User: The target is a DUF4911 domain-containing protein from Deferribacterales: MPHTVKVKCNIMKKDVILLNSIMDSYENIAIVRTVDAKTGSVVLYATDNTYKTVLRVLDELKQDGVYIENISTQESENVDEW

The starting antibody Fv, numbered sequentially along each chain, is: VH: QVQLVQSGAEVKKPGASVKVSCKASGYNIILRKHEWVRQAPRQGLEWMGEIRPLSGITRLNQKFKDRVTMTRDTSTSTVYMELSSLRSEDTAVYYCARNFYPTGENYWGQGTLVTVSS VL: DIVMTQTPLSLSVTPGQPASISCRSSQSLLNKFNVYPLYWYLHKPGQPPQLLIYEVSNRDSGVPDRFSGSGSGTDFTLKISRVEAEDVGVYYCMQNLNGLSTFGGGTKVEIK

Predicted starting complex, target first:
Amino acid sequence: MPHTVKVKCNIMKKDVILLNSIMDSYENIAIVRTVDAKTGSVVLYATDNTYKTVLRVLDELKQDGVYIENISTQESENVDEW
Amino acid sequence: QVQLVQSGAEVKKPGASVKVSCKASGYNIILRKHEWVRQAPRQGLEWMGEIRPLSGITRLNQKFKDRVTMTRDTSTSTVYMELSSLRSEDTAVYYCARNFYPTGENYWGQGTLVTVSS
Amino acid sequence: DIVMTQTPLSLSVTPGQPASISCRSSQSLLNKFNVYPLYWYLHKPGQPPQLLIYEVSNRDSGVPDRFSGSGSGTDFTLKISRVEAEDVGVYYCMQNLNGLSTFGGGTKVEIK
Repeated sequence: MPHTVKVKCNIMKKDVILLNSIMDSYENIAIVRTVDAKTGSVVLYATDNTYKTVLRVLDELKQDGVYIENISTQESENVDEW
Repeated sequence: QVQLVQSGAEVKKPGASVKVSCKASGYNIILRKHEWVRQAPRQGLEWMGEIRPLSGITRLNQKFKDRVTMTRDTSTSTVYMELSSLRSEDTAVYYCARNFYPTGENYWGQGTLVTVSS
Repeated sequence: DIVMTQTPLSLSVTPGQPASISCRSSQSLLNKFNVYPLYWYLHKPGQPPQLLIYEVSNRDSGVPDRFSGSGSGTDFTLKISRVEAEDVGVYYCMQNLNGLSTFGGGTKVEIK
């Protein structure tokens, strides 16, 4: 059974809409939530089955010049935290 | 629906240049990398390079690095490949494709025949 | 450059029988995400190439489950459990480990 995996990172405020658009274009791999708009802290809610794809998409965006730092993952067993 | 439509066939002389266009519809081209692949007669597929339309950054097959330029125009949703100093061995069908990495979806243009002859 | 070597160069298969195509890379294709960026394409003359398998074993949308991929390190295999007439064409493996893709030489599959 897939578990929730949080992918955390910092991005620039101006790139949040782009990040959301990119993730949506890959169909159901993650839900993007801003944690702190001032610092650009975001969480991408993924699963055991999708989080590696999310990490690769983030890496592709970095190579395309988007500022993305402090990438980390955290597993969660409780989907109600979504 | 996603569609890639390439410019028409071209006949060129050795030493000339050719610029092939690839117009995308059904998606925003900044959302994916695009690549160019060619196939010469009786040969296999040969990767030429890729472009990231958001930034314009390219990665090119070393074989073509000095002769190929890849560009894009996001306002017309079009990517381009230009090959200079053409030789007869550059006779091939040239394909553009929407890059599938990291997922599996992959869309291709219909191909553009470029014939290089004297 | 990473060299991709395919065997055999051609296959002649009785309809309904299995087929197996091998692809070997000149170096390990394992990337920093513990994924192998190894892909299989089918190319029929007069048509664009068609992606069959991405990242070793994942079938692209609409690809029949008679196609399967496997492998690791430098050795990869595409299997067709039951070859059909529509499967005729040239099969290519392709790697994209470092953003500089290379294709294998191709394997022609025919019905005998």

Reply: All structures and binding outcomes here are predictions, with no experiment behind them.

User: What do heavy-chain F100→D and P102→I do in CDR-H3?

Reply: F100 has no stable contact, while P102 rests on target Y26, T53, R56 and V57. The mutant is expected to enhance affinity and becomes the current lead. D100 hydrogen-bonds to target Y26 and I102 covers target R56 and V57, though heavy-chain Y101 loses its packing. Either mutation could supply the gain.

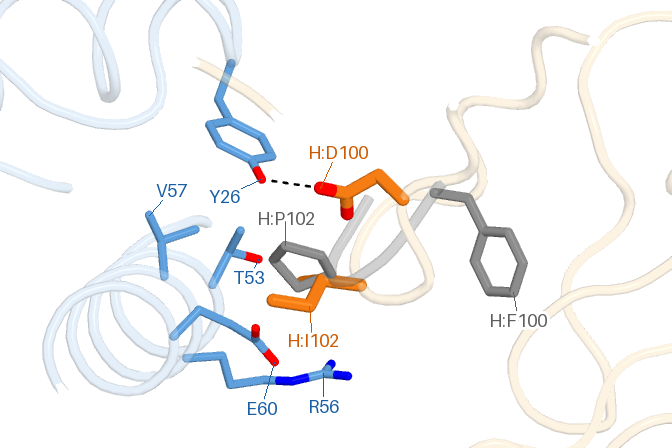
Heavy-chain F100→D and P102→I near target Y26, R56 and V57, with old side chains gray, new ones orange and target residues blue. These views use one predicted model apiece and draw its polar contacts as dashes; only those that persist from model to model count as bonds in the text.

User: What about heavy-chain L31→Y with R32→V in CDR-H1?

Reply: L31 lies against target S21 and I22; R32 hydrogen-bonds to target S25 and leans on Y26. This pair comes out behind in the prediction. Y31 additionally reaches target L18, but V32 makes no lasting contact, so losing arginine's hydrogen bonds is a plausible cause.

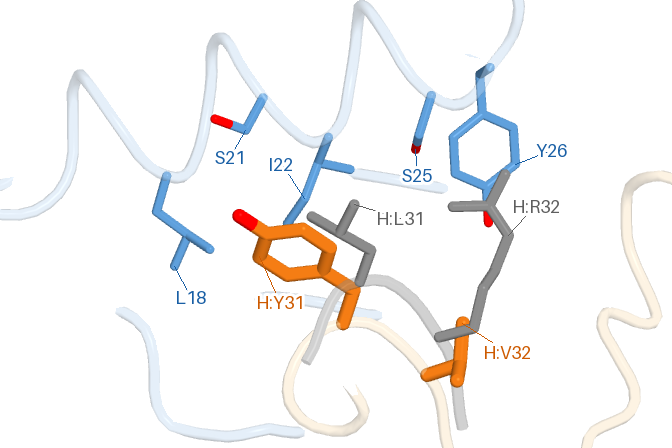
Heavy-chain L31→Y and R32→V beside target L18, S21, I22, S25 and Y26.

User: And heavy-chain R52→H in CDR-H2?

Reply: R52 forms a salt bridge and a backbone hydrogen bond with target E60, and touches D64. Predicted binding is about unchanged, so the current lead stays. H52 keeps only the D64 contact, while heavy-chain I102 now meets target E60. This salt bridge seems dispensable.

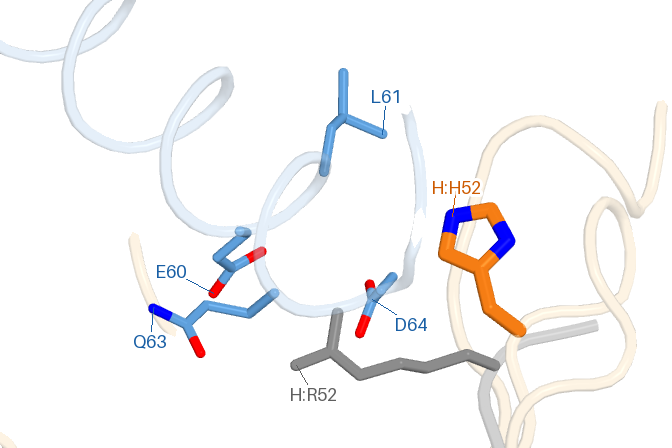
Heavy-chain R52→H with target E60, Q63 and D64.

User: How does light-chain F33→E in CDR-L1 fare?

Reply: F33 spreads across L55, R56 and D59 on a target helix. The mutation is predicted to diminish binding. Glutamate retains only the R56 packing, and light-chain V35 loses its own contact there. Reduced coverage and a negative charge beside target D59 probably both hurt.

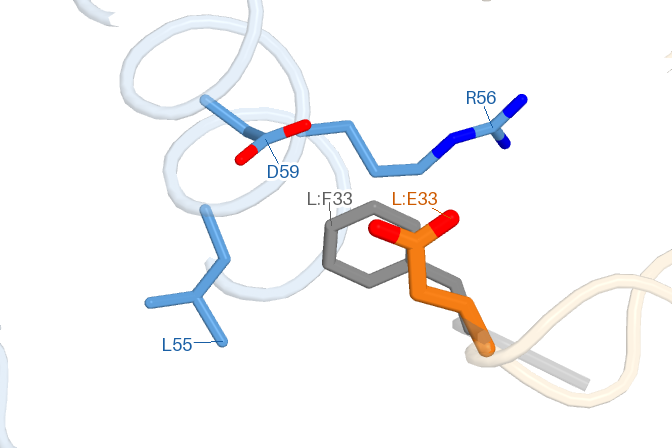
Light-chain F33→E against target L55, R56 and D59.

User: Suppose heavy-chain R52→D comes with I102→V?

Reply: R52 pairs with target E60, and I102 sits on target R56 and V57. The mutant is computed to be strongly unfavorable. No reliable binding arrangement emerges, so contacts cannot explain it. Aspartate may be repelled by target E60 and D64, but its effect cannot be separated from valine's.

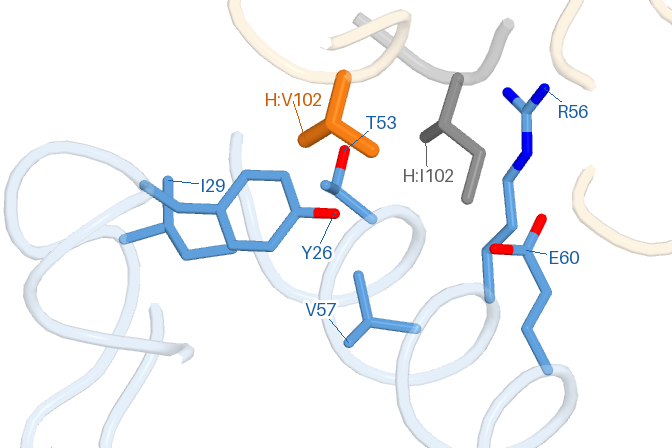
Heavy-chain I102→V near target Y26, R56 and V57.

User: What does heavy-chain I102→E do alone?

Reply: Isoleucine offers a nonpolar surface to target R56 and V57. Replacing it is expected to reduce affinity. E102 gains a backbone hydrogen bond with R56 but leaves V57 and lies near target E60, suggesting repulsion. Heavy-chain D100 also loses its hydrogen bond to target Y26.

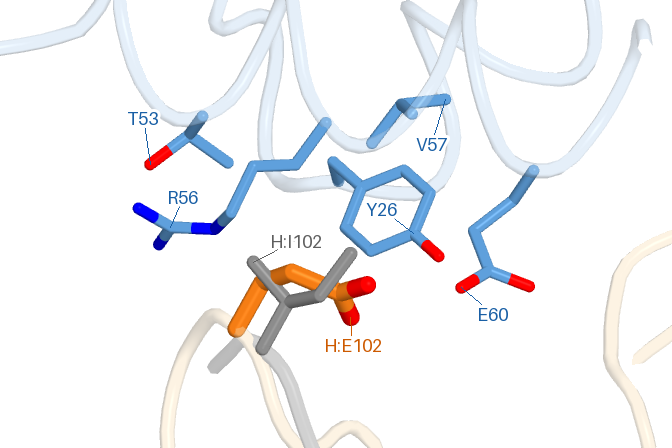
Heavy-chain I102→E beside target R56, V57 and E60.

User: How about heavy-chain R59→L in CDR-H2 with light-chain F33→I?

Reply: R59 hydrogen-bonds to target Q63, and F33 covers target L55, R56 and D59. The mutant comes out far behind in the prediction. Leucine makes no stable contact, and isoleucine reaches only R56. Losing a polar link and the ring's broad surface may add up.

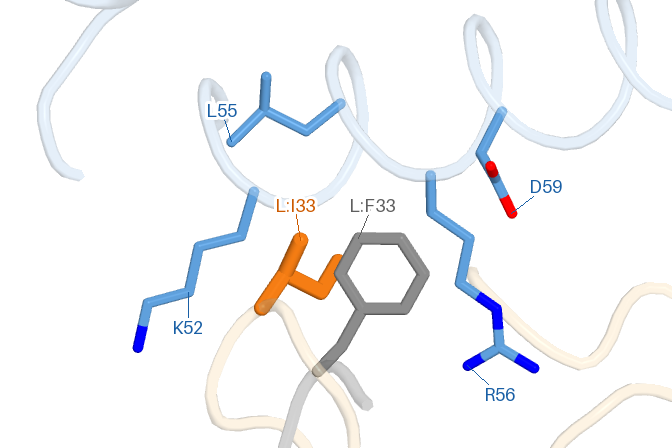
Light-chain F33→I with target L55, R56 and D59.

User: What happens with heavy-chain R32→F?

Reply: R32 hydrogen-bonds to both the backbone and side chain of target S25. The change is computed to be unfavorable. Phenylalanine rests against S25 but cannot make those bonds, and it misses target Y26. Bulk alone apparently does not replace arginine.

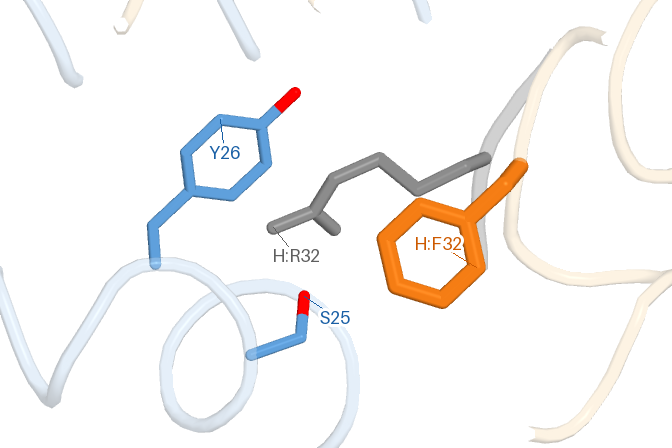
Heavy-chain R32→F next to target S25 and Y26.

User: And heavy-chain D100→L plus I102→D?

Reply: D100 bonds to target Y26, while I102 contacts target R56 and V57. The pair is predicted to diminish binding. L100 disengages, and D102 forms a salt bridge with target R56 as light-chain E55 loses its own. The new bridge may merely replace an existing one while packing is sacrificed.

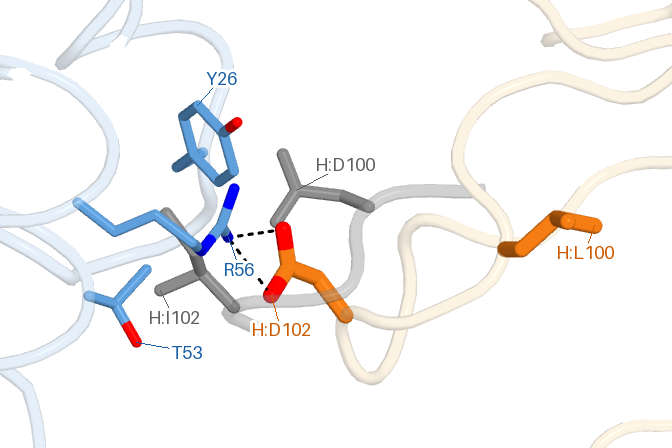
Heavy-chain D100→L and I102→D near target Y26, T53 and R56, with the old binder overlaid on the new pose.

User: What of heavy-chain D100→N with E105→I, both in CDR-H3?

Reply: D100 engages target Y26, whereas E105 only grazes target S25. This mutant is expected to reduce affinity. N100 hardly reaches Y26, and I105 finds no partner. Heavy-chain I102 also moves from target R56 and V57 to Y26, so rearranged loop packing may be responsible.

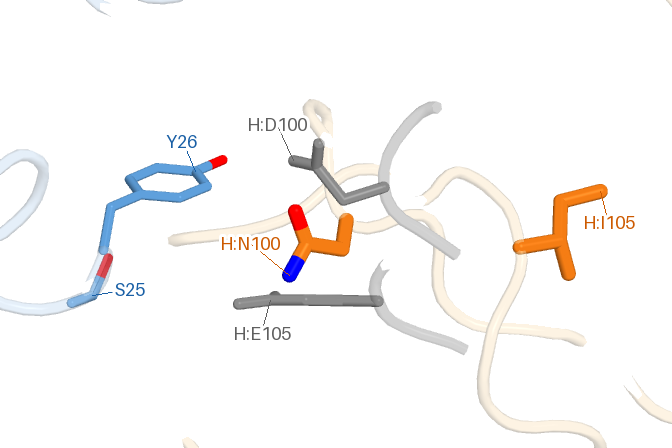
Heavy-chain D100→N and E105→I beside target S25 and Y26.

User: How do heavy-chain L31→D and D100→L fare together?

Reply: L31 touches target S21 and I22, and D100 bonds to target Y26. The combination is predicted to diminish binding sharply. There is no trustworthy pose to interpret. Burying a charge against nonpolar I22 could be costly, though neither mutation is isolated.

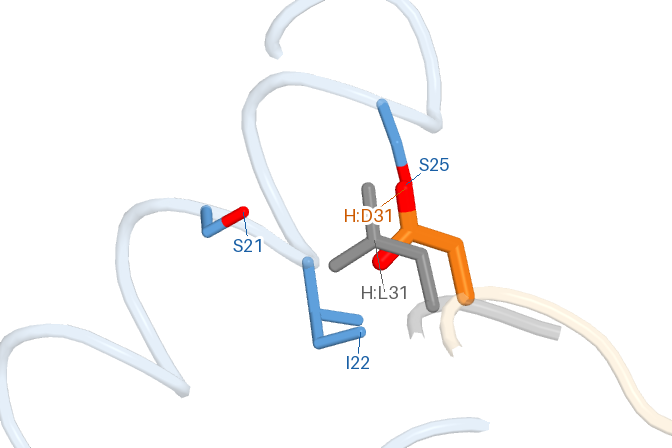
Heavy-chain L31→D near target S21, I22 and S25.

User: What about heavy-chain R32→T?

Reply: R32 holds target S25 and Y26. Threonine comes out behind in the prediction. It makes no lasting contact and the binder shifts, with heavy-chain L31 leaving target S21 and heavy-chain L54 leaving target L18. It is probably too short to supply arginine's hydrogen bonds.

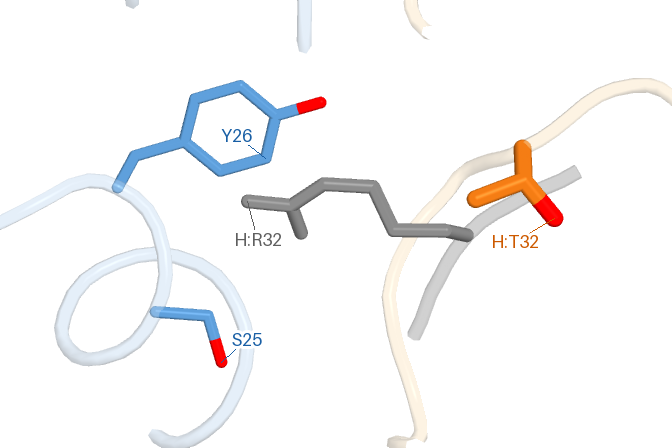
Heavy-chain R32→T with target S25 and Y26.

User: And heavy-chain R32→T combined with Y101→Q in CDR-H3?

Reply: R32 bonds to target S25, while Y101 just brushes target R56. The mutant is computed to be highly unfavorable against the current lead. T32 is again disengaged, although Q101 makes a backbone hydrogen bond with R56 and touches target E60. The drop exceeds that for threonine alone, suggesting glutamine adds a cost despite its new contacts.

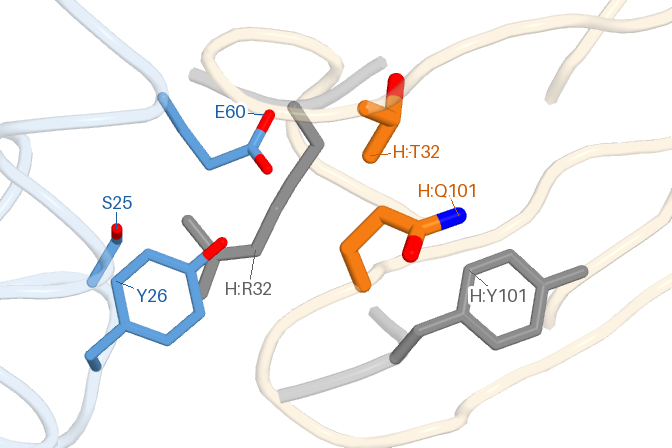
Heavy-chain R32→T and Y101→Q near target S25, Y26 and E60.

User: What does heavy-chain L31→H do?

Reply: L31 packs against target S21 and I22. The mutation is predicted to boost binding, and this mutant becomes the current lead. Histidine keeps both contacts, reaches target S25 and hydrogen-bonds to S21, while heavy-chain R52 regains a bond to target Q63. A ring with polar character seems to suit this partly polar helix face.

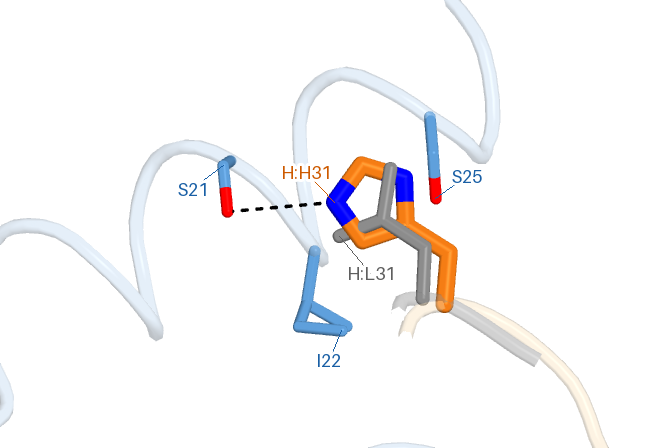
Heavy-chain L31→H against target S21, I22 and S25.

User: How about heavy-chain D100→G?

Reply: D100 packs against and hydrogen-bonds to target Y26. The mutant comes out roughly level in the prediction, so D100 stays. Glycine gives up both interactions, implying that they contribute little and that heavy-chain I102 may account for the earlier gain.

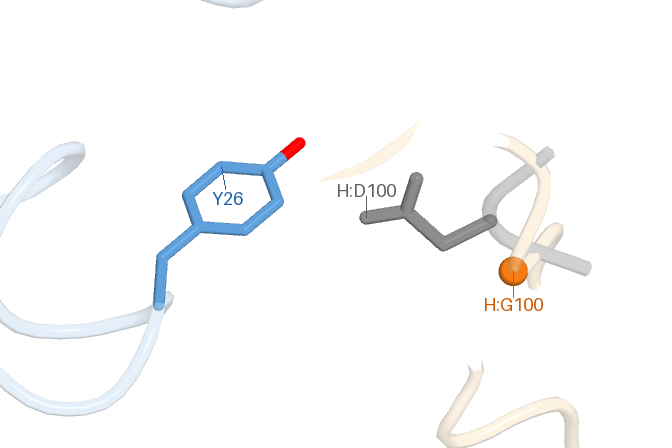
Heavy-chain D100→G beside target Y26.

User: And heavy-chain H31→Y?

Reply: H31 bonds to target S21 and also touches I22 and S25. Expected affinity is about the same, and the current lead keeps histidine. Tyrosine lies on target S21 and I22 without the hydrogen bond, so ring packing may matter more than that bond.

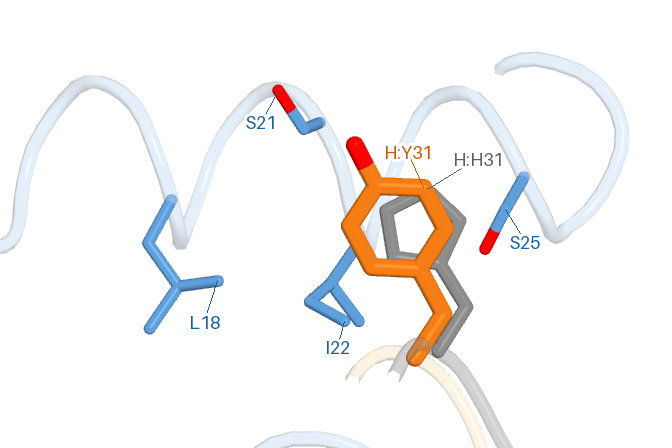
Heavy-chain H31→Y near target L18, S21, I22 and S25.

User: Which design is best overall?

Reply: It carries heavy-chain L31→H, F100→D and P102→I: VH: QVQLVQSGAEVKKPGASVKVSCKASGYNIIHRKHEWVRQAPRQGLEWMGEIRPLSGITRLNQKFKDRVTMTRDTSTSTVYMELSSLRSEDTAVYYCARNDYITGENYWGQGTLVTVSS VL: DIVMTQTPLSLSVTPGQPASISCRSSQSLLNKFNVYPLYWYLHKPGQPPQLLIYEVSNRDSGVPDRFSGSGSGTDFTLKISRVEAEDVGVYYCMQNLNGLSTFGGGTKVEIK

It comes out far ahead of the starting design in the prediction, with moderate confidence in the modelled interface.

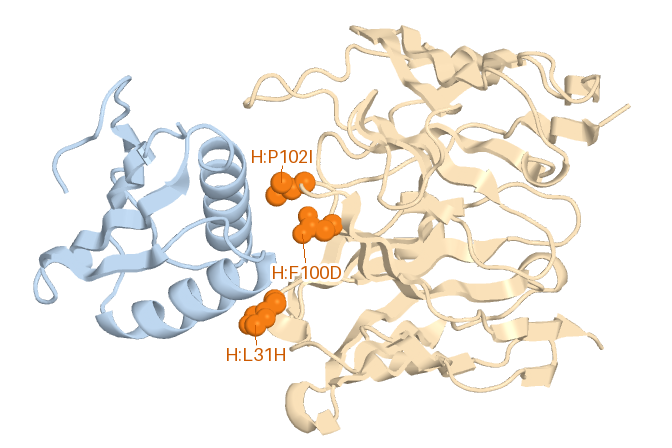
The whole final complex, with the target pale blue, the binder pale orange and the changed side chains as orange spheres.

User: What does this target want from a binder?

Reply: Along target S21 to Y26, the predictions favor a histidine or tyrosine ring at heavy-chain 31 and arginine at heavy-chain 32, long enough to hydrogen-bond to target S25. Around target R56, they favor nonpolar packing from heavy-chain I102 and light-chain F33. Salt bridges accompany this packing, joining light-chain E55 to target R56, light-chain K32 to target D59 and heavy-chain K33 to target E60, though no mutation tests these directly.

Heavy-chain 52 tolerates histidine and heavy-chain 100 tolerates glycine, so some visible bonds appear optional. The predictions disfavor replacing heavy-chain R32 with short or nonpolar side chains, removing the ring at light-chain 33, and placing acids there or at heavy-chain 102, where the target's positive R56 is flanked by negative D59 and E60.